# Design review of a minibinder against a Paenibacillus cyclic nucleotide-binding domain-containing protein

The site on this cyclic nucleotide-binding domain-containing protein from Paenibacillus posed a mixed chemical problem. A valine and a phenylalanine formed a small hydrophobic patch among arginines, glutamines, a serine and acidic residues. A binder had to cover the patch while compensating the polar groups around it for the water they lost.

Target sequence: MPKQRQLIEPSDFERMRVFQQPISIFLQGELIGENVIIQSHDEELVLSTIGEWYVKANCQFLSKR

Starting binder, 86 residues: SNSNMSMFERLINYLQELKEKKDVAMMFHVLEYQHEYFTADELDQAIEFLRSGGFDDVAESFRKLVEKYLAEVAASGLKPGKAKQQ

Modelled complex:
């Protein structure tokens, strides 16, 4: 049953934040973040728990579930 | 540590927040995507939490999802909460 799912809607990001679930982040097909945990998010940005910012418009965000 | 609450603690705490906001759509969204992390007992507790809060429609929809999930797990020979065991 595990499937990678793309995070698209605010509810997808909020779910991953609430449950502190790891995500993978791609920029132009390149994996730039692995096992990233969301600290906060808004319309434009995702902030990781280690302090890295990711621009939503440029990246794809995938959950392992 | 307290900052590393269990998945079930996170679920119940968040369902409580959603109950106060009456955000039914987010309740089901969370349950639909996160149910595989939980044991049968935890899933039963979540259903009862929803019913006790007056969210019978969400609770019934979730009960049906859980029934299907548990049947699939039983057919595969695995136990509920597979992701939690990894």
């Amino acid at each position: 049953m595990p499937k990678q799912r793309q995070l698209i809607e605010p509810s997808d990001f909020e779910r991953m934040r609430v449950f502190q679930q790891p995500i993978s982040i791609f920029l132009q097909g390149e994996l730039i973040g692995e096992n990233v945990i969301i600290q906060s998010h808004d319309e434009e940005l995702v902030l990781s728990t280690i302090g890295e910012w990711y621009v939503k418009a440029n990246c794809q965000f995938l959950s392992k579930r | 540590s307290n900052s590393n609450m269990s998945m079930f603690e996170r679920l119940i705490n968040y369902l409580q927040e959603l109950k106060e906001k009456k955000d039914v759509a987010m309740m089901f969204h969370v349950l639909e995507y996160q149910h595989e992390y939980f044991t049968a007992d935890e899933l039963d507790q979540a259903i009862e939490f929803l019913r006790s809060g007056g969210f019978d429609d969400v609770a019934e929809s979730f009960r049906k999802l859980v029934e299907k999930y548990l049947a699939e797990v039983a057919a595969s020979g695995l136990k509920p909460g597979k992701a939690k065991q990894q």

All structures and outcomes here were computed, and none was measured experimentally.

The starting binder used two helices. From helix 1, Met7, Arg10 and Leu11 lay against target Phe19, and Tyr14 against target Val18. From helix 2, Val30 and Gln34 also met Phe19, while Met26, His29, Tyr33 and Gln34 surrounded target Arg15, and Glu36 and Tyr37 reached target Arg65. Each mutant was made from, and compared with, the best design so far, called the reference.

1. Y14F, Y37E and A83K together ranked level with the starting design, which remained the reference. Binder Phe14 still covered target Val18, suggesting that the hydroxyl was dispensable. Glu37 gained a salt bridge to target Arg65 but gave up the tyrosine's hydrogen bond to Gln21, and binder Gln34 lost its bond to target Arg15. These changes may have cancelled out. Position 83 made no lasting contact.

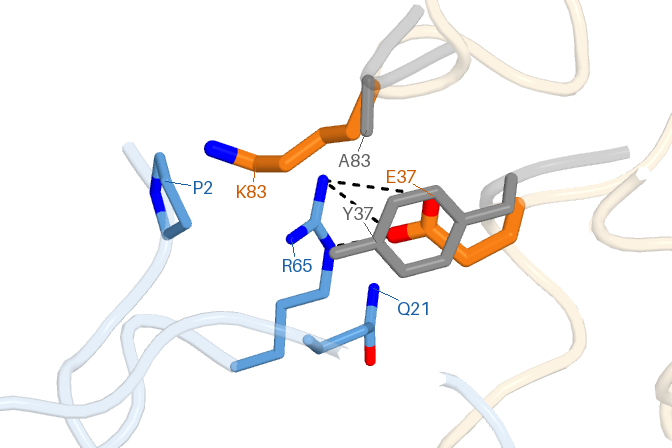
Y37E and A83K are shown with target Pro2, Gln21 and Arg65, with old side chains in gray, new ones in orange and target residues in blue. Each close-up shows one of several predicted models, with close polar atoms joined by dashes; only those that persist from model to model count as bonds in the text.

2. Y33D, Q34L and E72D were predicted to weaken binding greatly. Binder Tyr33 had rested against target Arg5 and Arg15, and Gln34 had hydrogen-bonded to Arg15 and Gln21, while binder Glu72 lay outside the interface. The mutant could not be placed reliably on the target. Losing a broad ring and a hydrogen-bonding amide was a plausible cause, despite aspartate's complementary charge.

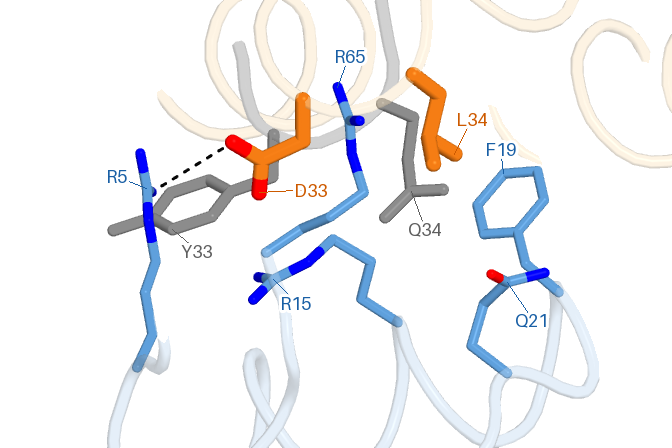
Y33D and Q34L are shown with target Arg5, Arg15, Phe19, Gln21 and Arg65.

3. The calculation strongly disfavored Y33N, E36A and Y37R. The mutations removed the ring beside target Arg5 and Arg15, the salt bridge to Arg65 and the tyrosine bonded to Gln21. No dependable binding geometry emerged, but an added arginine near target Arg65 may also have been repelled.

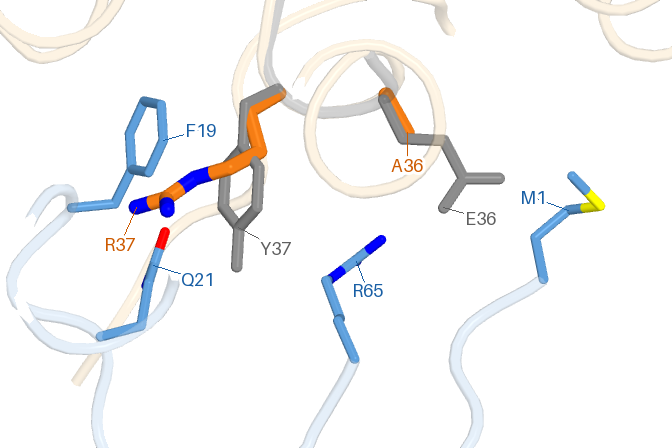
Y37R and E36A are overlaid on the reference pose beside target Met1, Phe19, Gln21 and Arg65.

4. The mutant carrying R10V, Y14H and Y37D ranked far worse. Binder Arg10 had hydrogen-bonded to the backbone of target Val18 and lain along Phe19 and Gln20, and a valine side chain cannot make that bond. The other mutations put smaller, more polar groups where tyrosines had covered target Val18, Gln21 and Arg65. The new contacts were uncertain, and any of these losses could have mattered.

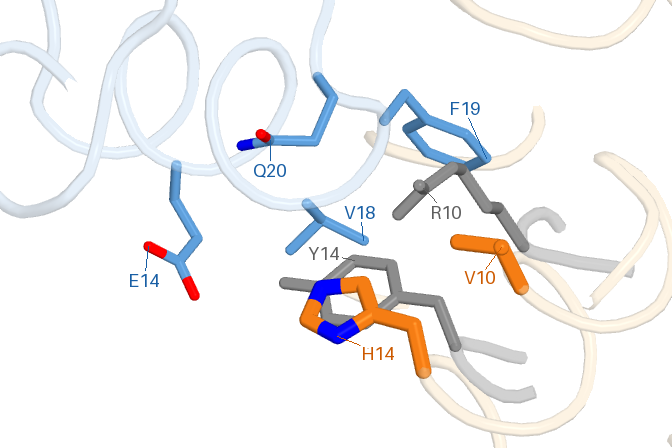
R10V and Y14H appear with target Glu14, Val18, Phe19 and Gln20.

5. H29R, E36D and Y37W were predicted to destabilize the complex severely. Binder His29 had bridged the backbone of target Ser11 and Arg15 through hydrogen bonds, a role that probably did not suit a long, cationic arginine. Aspartate also shortened the reach toward target Arg65, and tryptophan lacked the hydroxyl offered to Gln21. Without a trustworthy model of the mutant, these remained inferences.

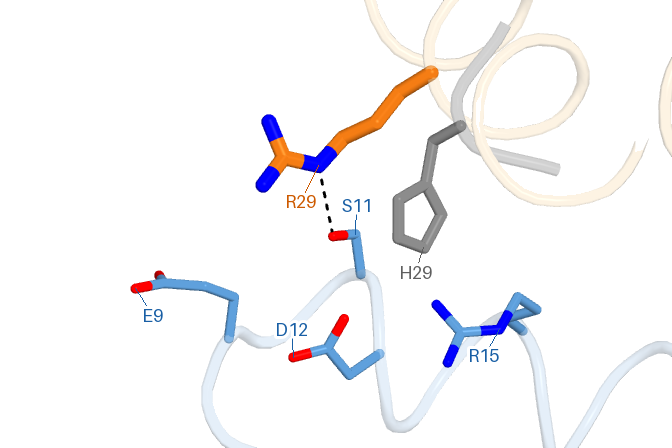
H29R is shown with target Glu9, Ser11, Asp12 and Arg15.

6. With M26I, E36A and A83F, the design ranked far below the reference, and its position on the target was unresolved. Binder Met26 had stretched across target Ser11, Glu14 and Arg15, a surface that a shorter, branched isoleucine might follow poorly. Ala36 could not pair with target Arg65. Binder Ala83 had no regular contact to lose.

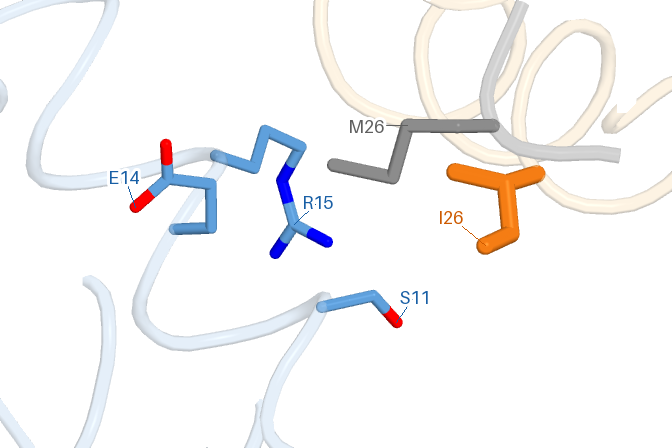
M26I is shown beside target Ser11, Glu14 and Arg15.

7. H29R, Y33M and A83Y were heavily disfavored by the calculation. The binder's histidine and tyrosine rings beside target Arg15 gave way to flexible chains, one of them positively charged. Aromatic faces can stack on an arginine's flat guanidinium group, so their removal may explain why no well-defined complex was found.

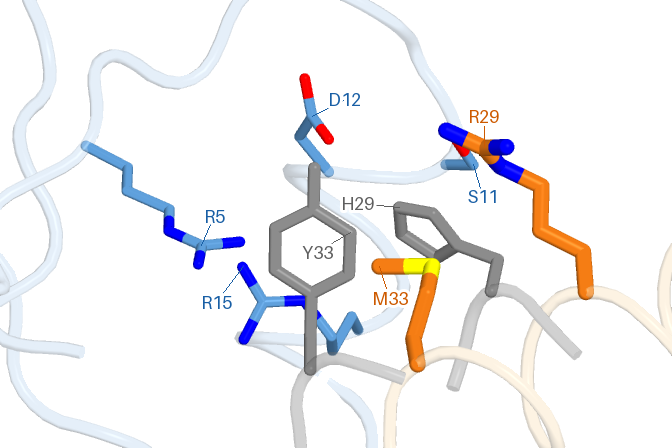
H29R and Y33M appear with target Arg5, Ser11, Asp12 and Arg15.

8. K22R and D41E left the ranking essentially unchanged and were not kept. Binder position 22, in a loop, and position 41, in helix 3, had no persistent target contact before or after, and both retained their charge.

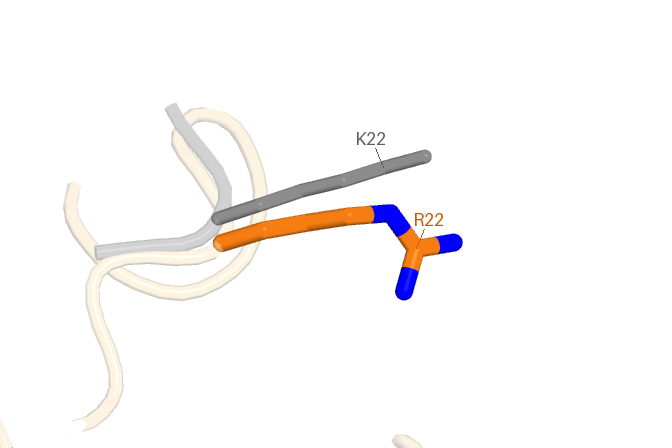
K22R is shown, with no target residue near enough to draw.

9. A large weakening of binding was predicted for M7L, H29A and Y33N. Leucine preserved the hydrophobic character of binder position 7, which had faced target Phe19 and Gln21. Alanine, however, could not hydrogen-bond through its side chain to target Ser11 or Arg15, and asparagine offered Arg5 and Arg15 little surface. Those losses seemed the likelier cause, although the mutant's placement was unreliable.

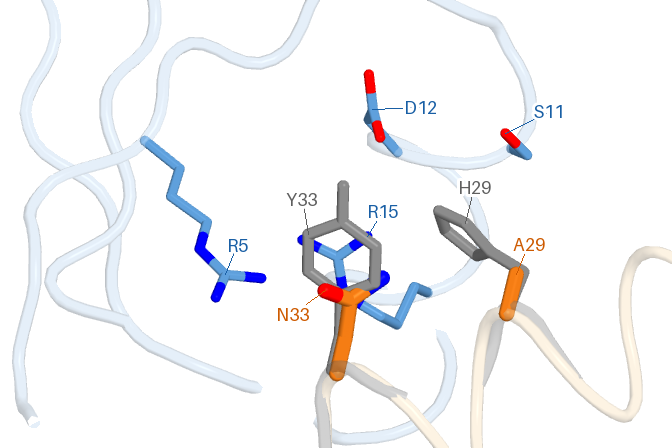
Y33N and H29A are overlaid on the reference pose with target Arg5, Ser11, Asp12 and Arg15.

10. R10K, M26I and E36N ranked much worse. Lysine kept the charge at binder position 10 but may have reproduced the bond to the target Val18 backbone poorly. Asparagine removed the charge paired with target Arg65, and isoleucine reshaped the surface facing Ser11, Glu14 and Arg15. No credible arrangement was obtained to separate these effects.

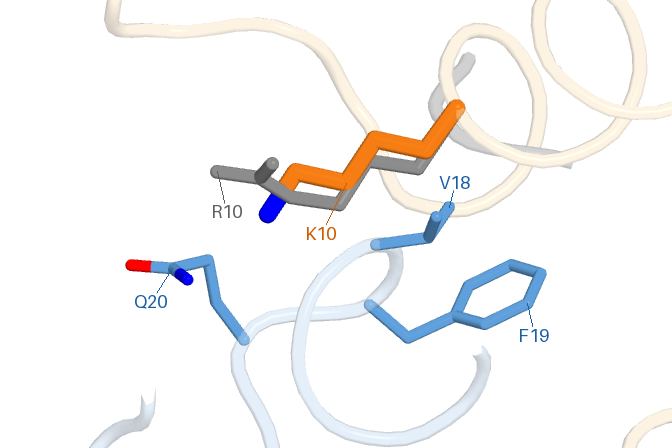
R10K is shown with target Val18, Phe19 and Gln20.

11. M7L, F28R and K84A ranked better, and this mutant became the reference. Binder Leu7 met target Phe19 and Gln21 as methionine had, perhaps at a lower cost in side-chain freedom. Position 28 in helix 2 stayed off the target, where arginine may have suited solvent better than phenylalanine. Ala84 only grazed target Arg65, and binder Tyr37 lost its hydrogen bond to target Gln21. The contacts did not clearly explain the gain or single out a mutation.

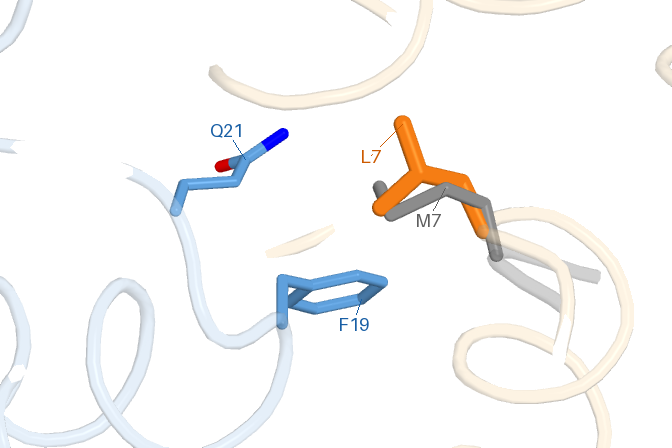
M7L is shown beside target Phe19 and Gln21.

12. The calculation was about indifferent to D41E, V66A and K82A, so the reference stood. These binder positions, in helix 3, helix 4 and the C-terminal loop, did not engage the target consistently in either design.

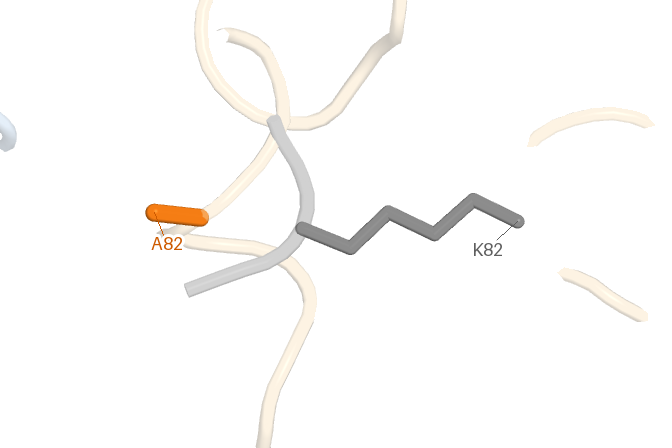
K82A is shown, with no target residue within drawing range.

13. Y33K and L78Q were predicted to destabilize the complex greatly, and the binding mode became uncertain. Binder Leu78 had been a loop residue outside the interface, which made position 33 the stronger suspect. Lysine there removed the ring and brought a like charge toward target Arg5 and Arg15.

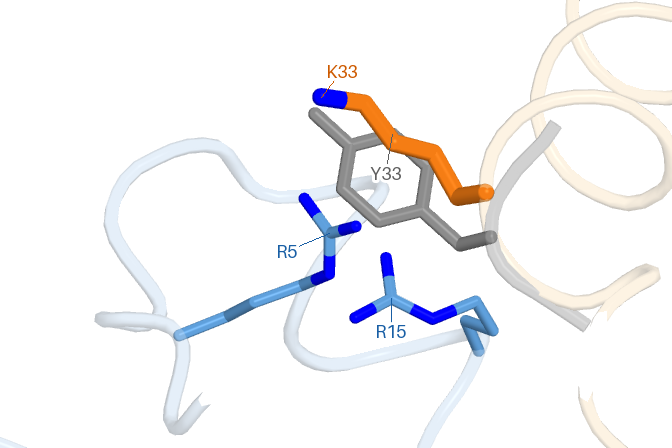
Y33K is overlaid on the reference pose beside target Arg5 and Arg15.

14. Y14R with H29L ranked far worse. In the reference, binder His29 touched target Ser11, Asp12 and Arg15, and leucine could supply bulk there but none of the histidine's hydrogen bonds. Arg14 replaced the aromatic cover on target Val18 with a charged chain. Either mismatch could have mattered, and the new contacts could not be assigned.

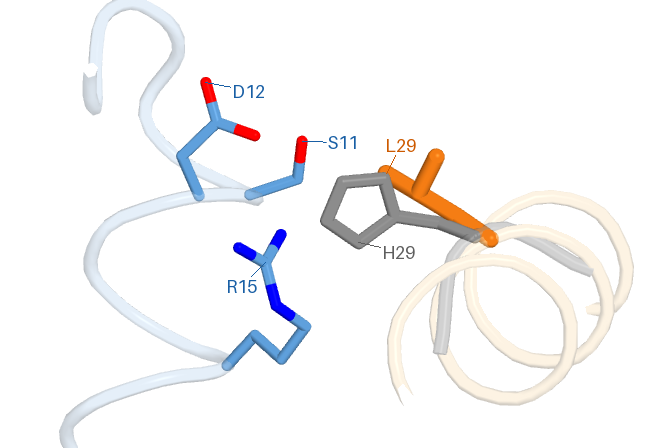
H29L is overlaid on the reference pose with target Ser11, Asp12 and Arg15.

15. Q16P and K82A were favored by the calculation and carried into a new reference. Neither binder position held a target contact before or after, although binder Tyr37 regained its hydrogen bond to target Gln21. The effect was presumably indirect. K82A had appeared in the neutral mutant 12, but alongside other mutations, so the credit could not safely go to Q16P. Proline usually strains a helix, and its role in helix 1 remained unexplained.

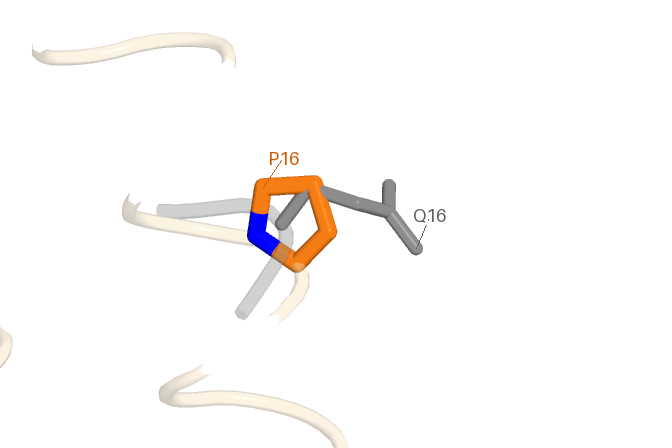
Q16P is shown, with no target residue close enough to include.

16. M5L, H29K and Y33Q were predicted to weaken binding sharply. Binder Lys29 hydrogen-bonded to target Ser11 and formed a salt bridge with Asp12, but lost the histidine's hold on Arg15. Binder Gln33 hydrogen-bonded to target Arg15 but no longer reached Arg5. Binder position 5 stayed out of contact. The new polar bonds apparently did not make up for the fit of the rings.

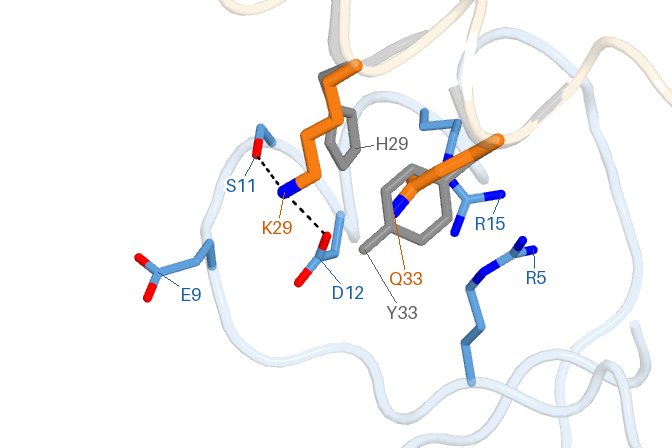
H29K and Y33Q appear with target Arg5, Glu9, Ser11, Asp12 and Arg15.

17. The calculation strongly disfavored N2S with Y37P. Binder Asn2 had only brushed target Gln20, whereas Tyr37 had bonded to Gln21 and leaned on Arg65. Proline removed that side chain and may have distorted helix 2, though the modelled complex was too uncertain to show this.

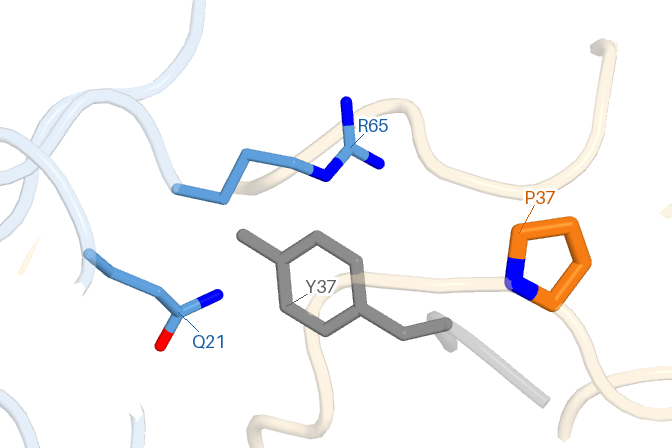
Y37P is overlaid on the reference pose beside target Gln21 and Arg65.

The best design was mutant 15, carrying M7L, Q16P, F28R, K82A and K84A. It ranked far better than the start and had a confidently predicted interface. The original contacts were largely preserved, with binder His29 now also touching target Asp12 and binder Ala83 resting on target Arg65.

Final sequence: SNSNMSLFERLINYLPELKEKKDVAMMRHVLEYQHEYFTADELDQAIEFLRSGGFDDVAESFRKLVEKYLAEVAASGLKPGAAAQQ

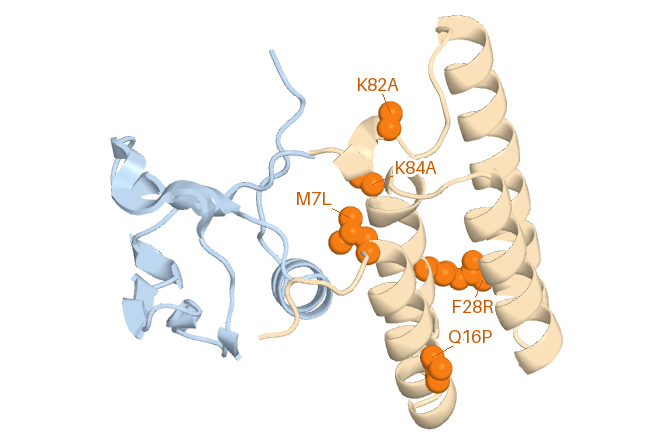
The final complex is shown with the target in pale blue, the binder in pale orange and the side chains that differ from the start as orange spheres.

The predictions favored a binder that covered target Val18 and Phe19 with nonpolar side chains at positions 7, 11 and 30 and a tyrosine or phenylalanine at 14, while Arg10 bonded to the target backbone. Around target Arg15, they favored the binder's flexible Met26, hydrogen-bonding His29 and Gln34, and aromatic Tyr33. Binder Glu36 and Tyr37 completed the interface at target Arg65 and Gln21, with glutamate tolerated at 37 in one combination.

The clearest thing to avoid was replacing binder His29 or Tyr33, since every mutant that did so ranked far worse. The same held, over fewer mutants, for Arg10, Met26, Gln34 and Glu36, although no mutation was tested alone. Mutants that put positive charge at positions facing the target's arginines were also disfavored. The predicted gains came from combinations that kept the polar and aromatic contact residues and otherwise made conservative or peripheral changes.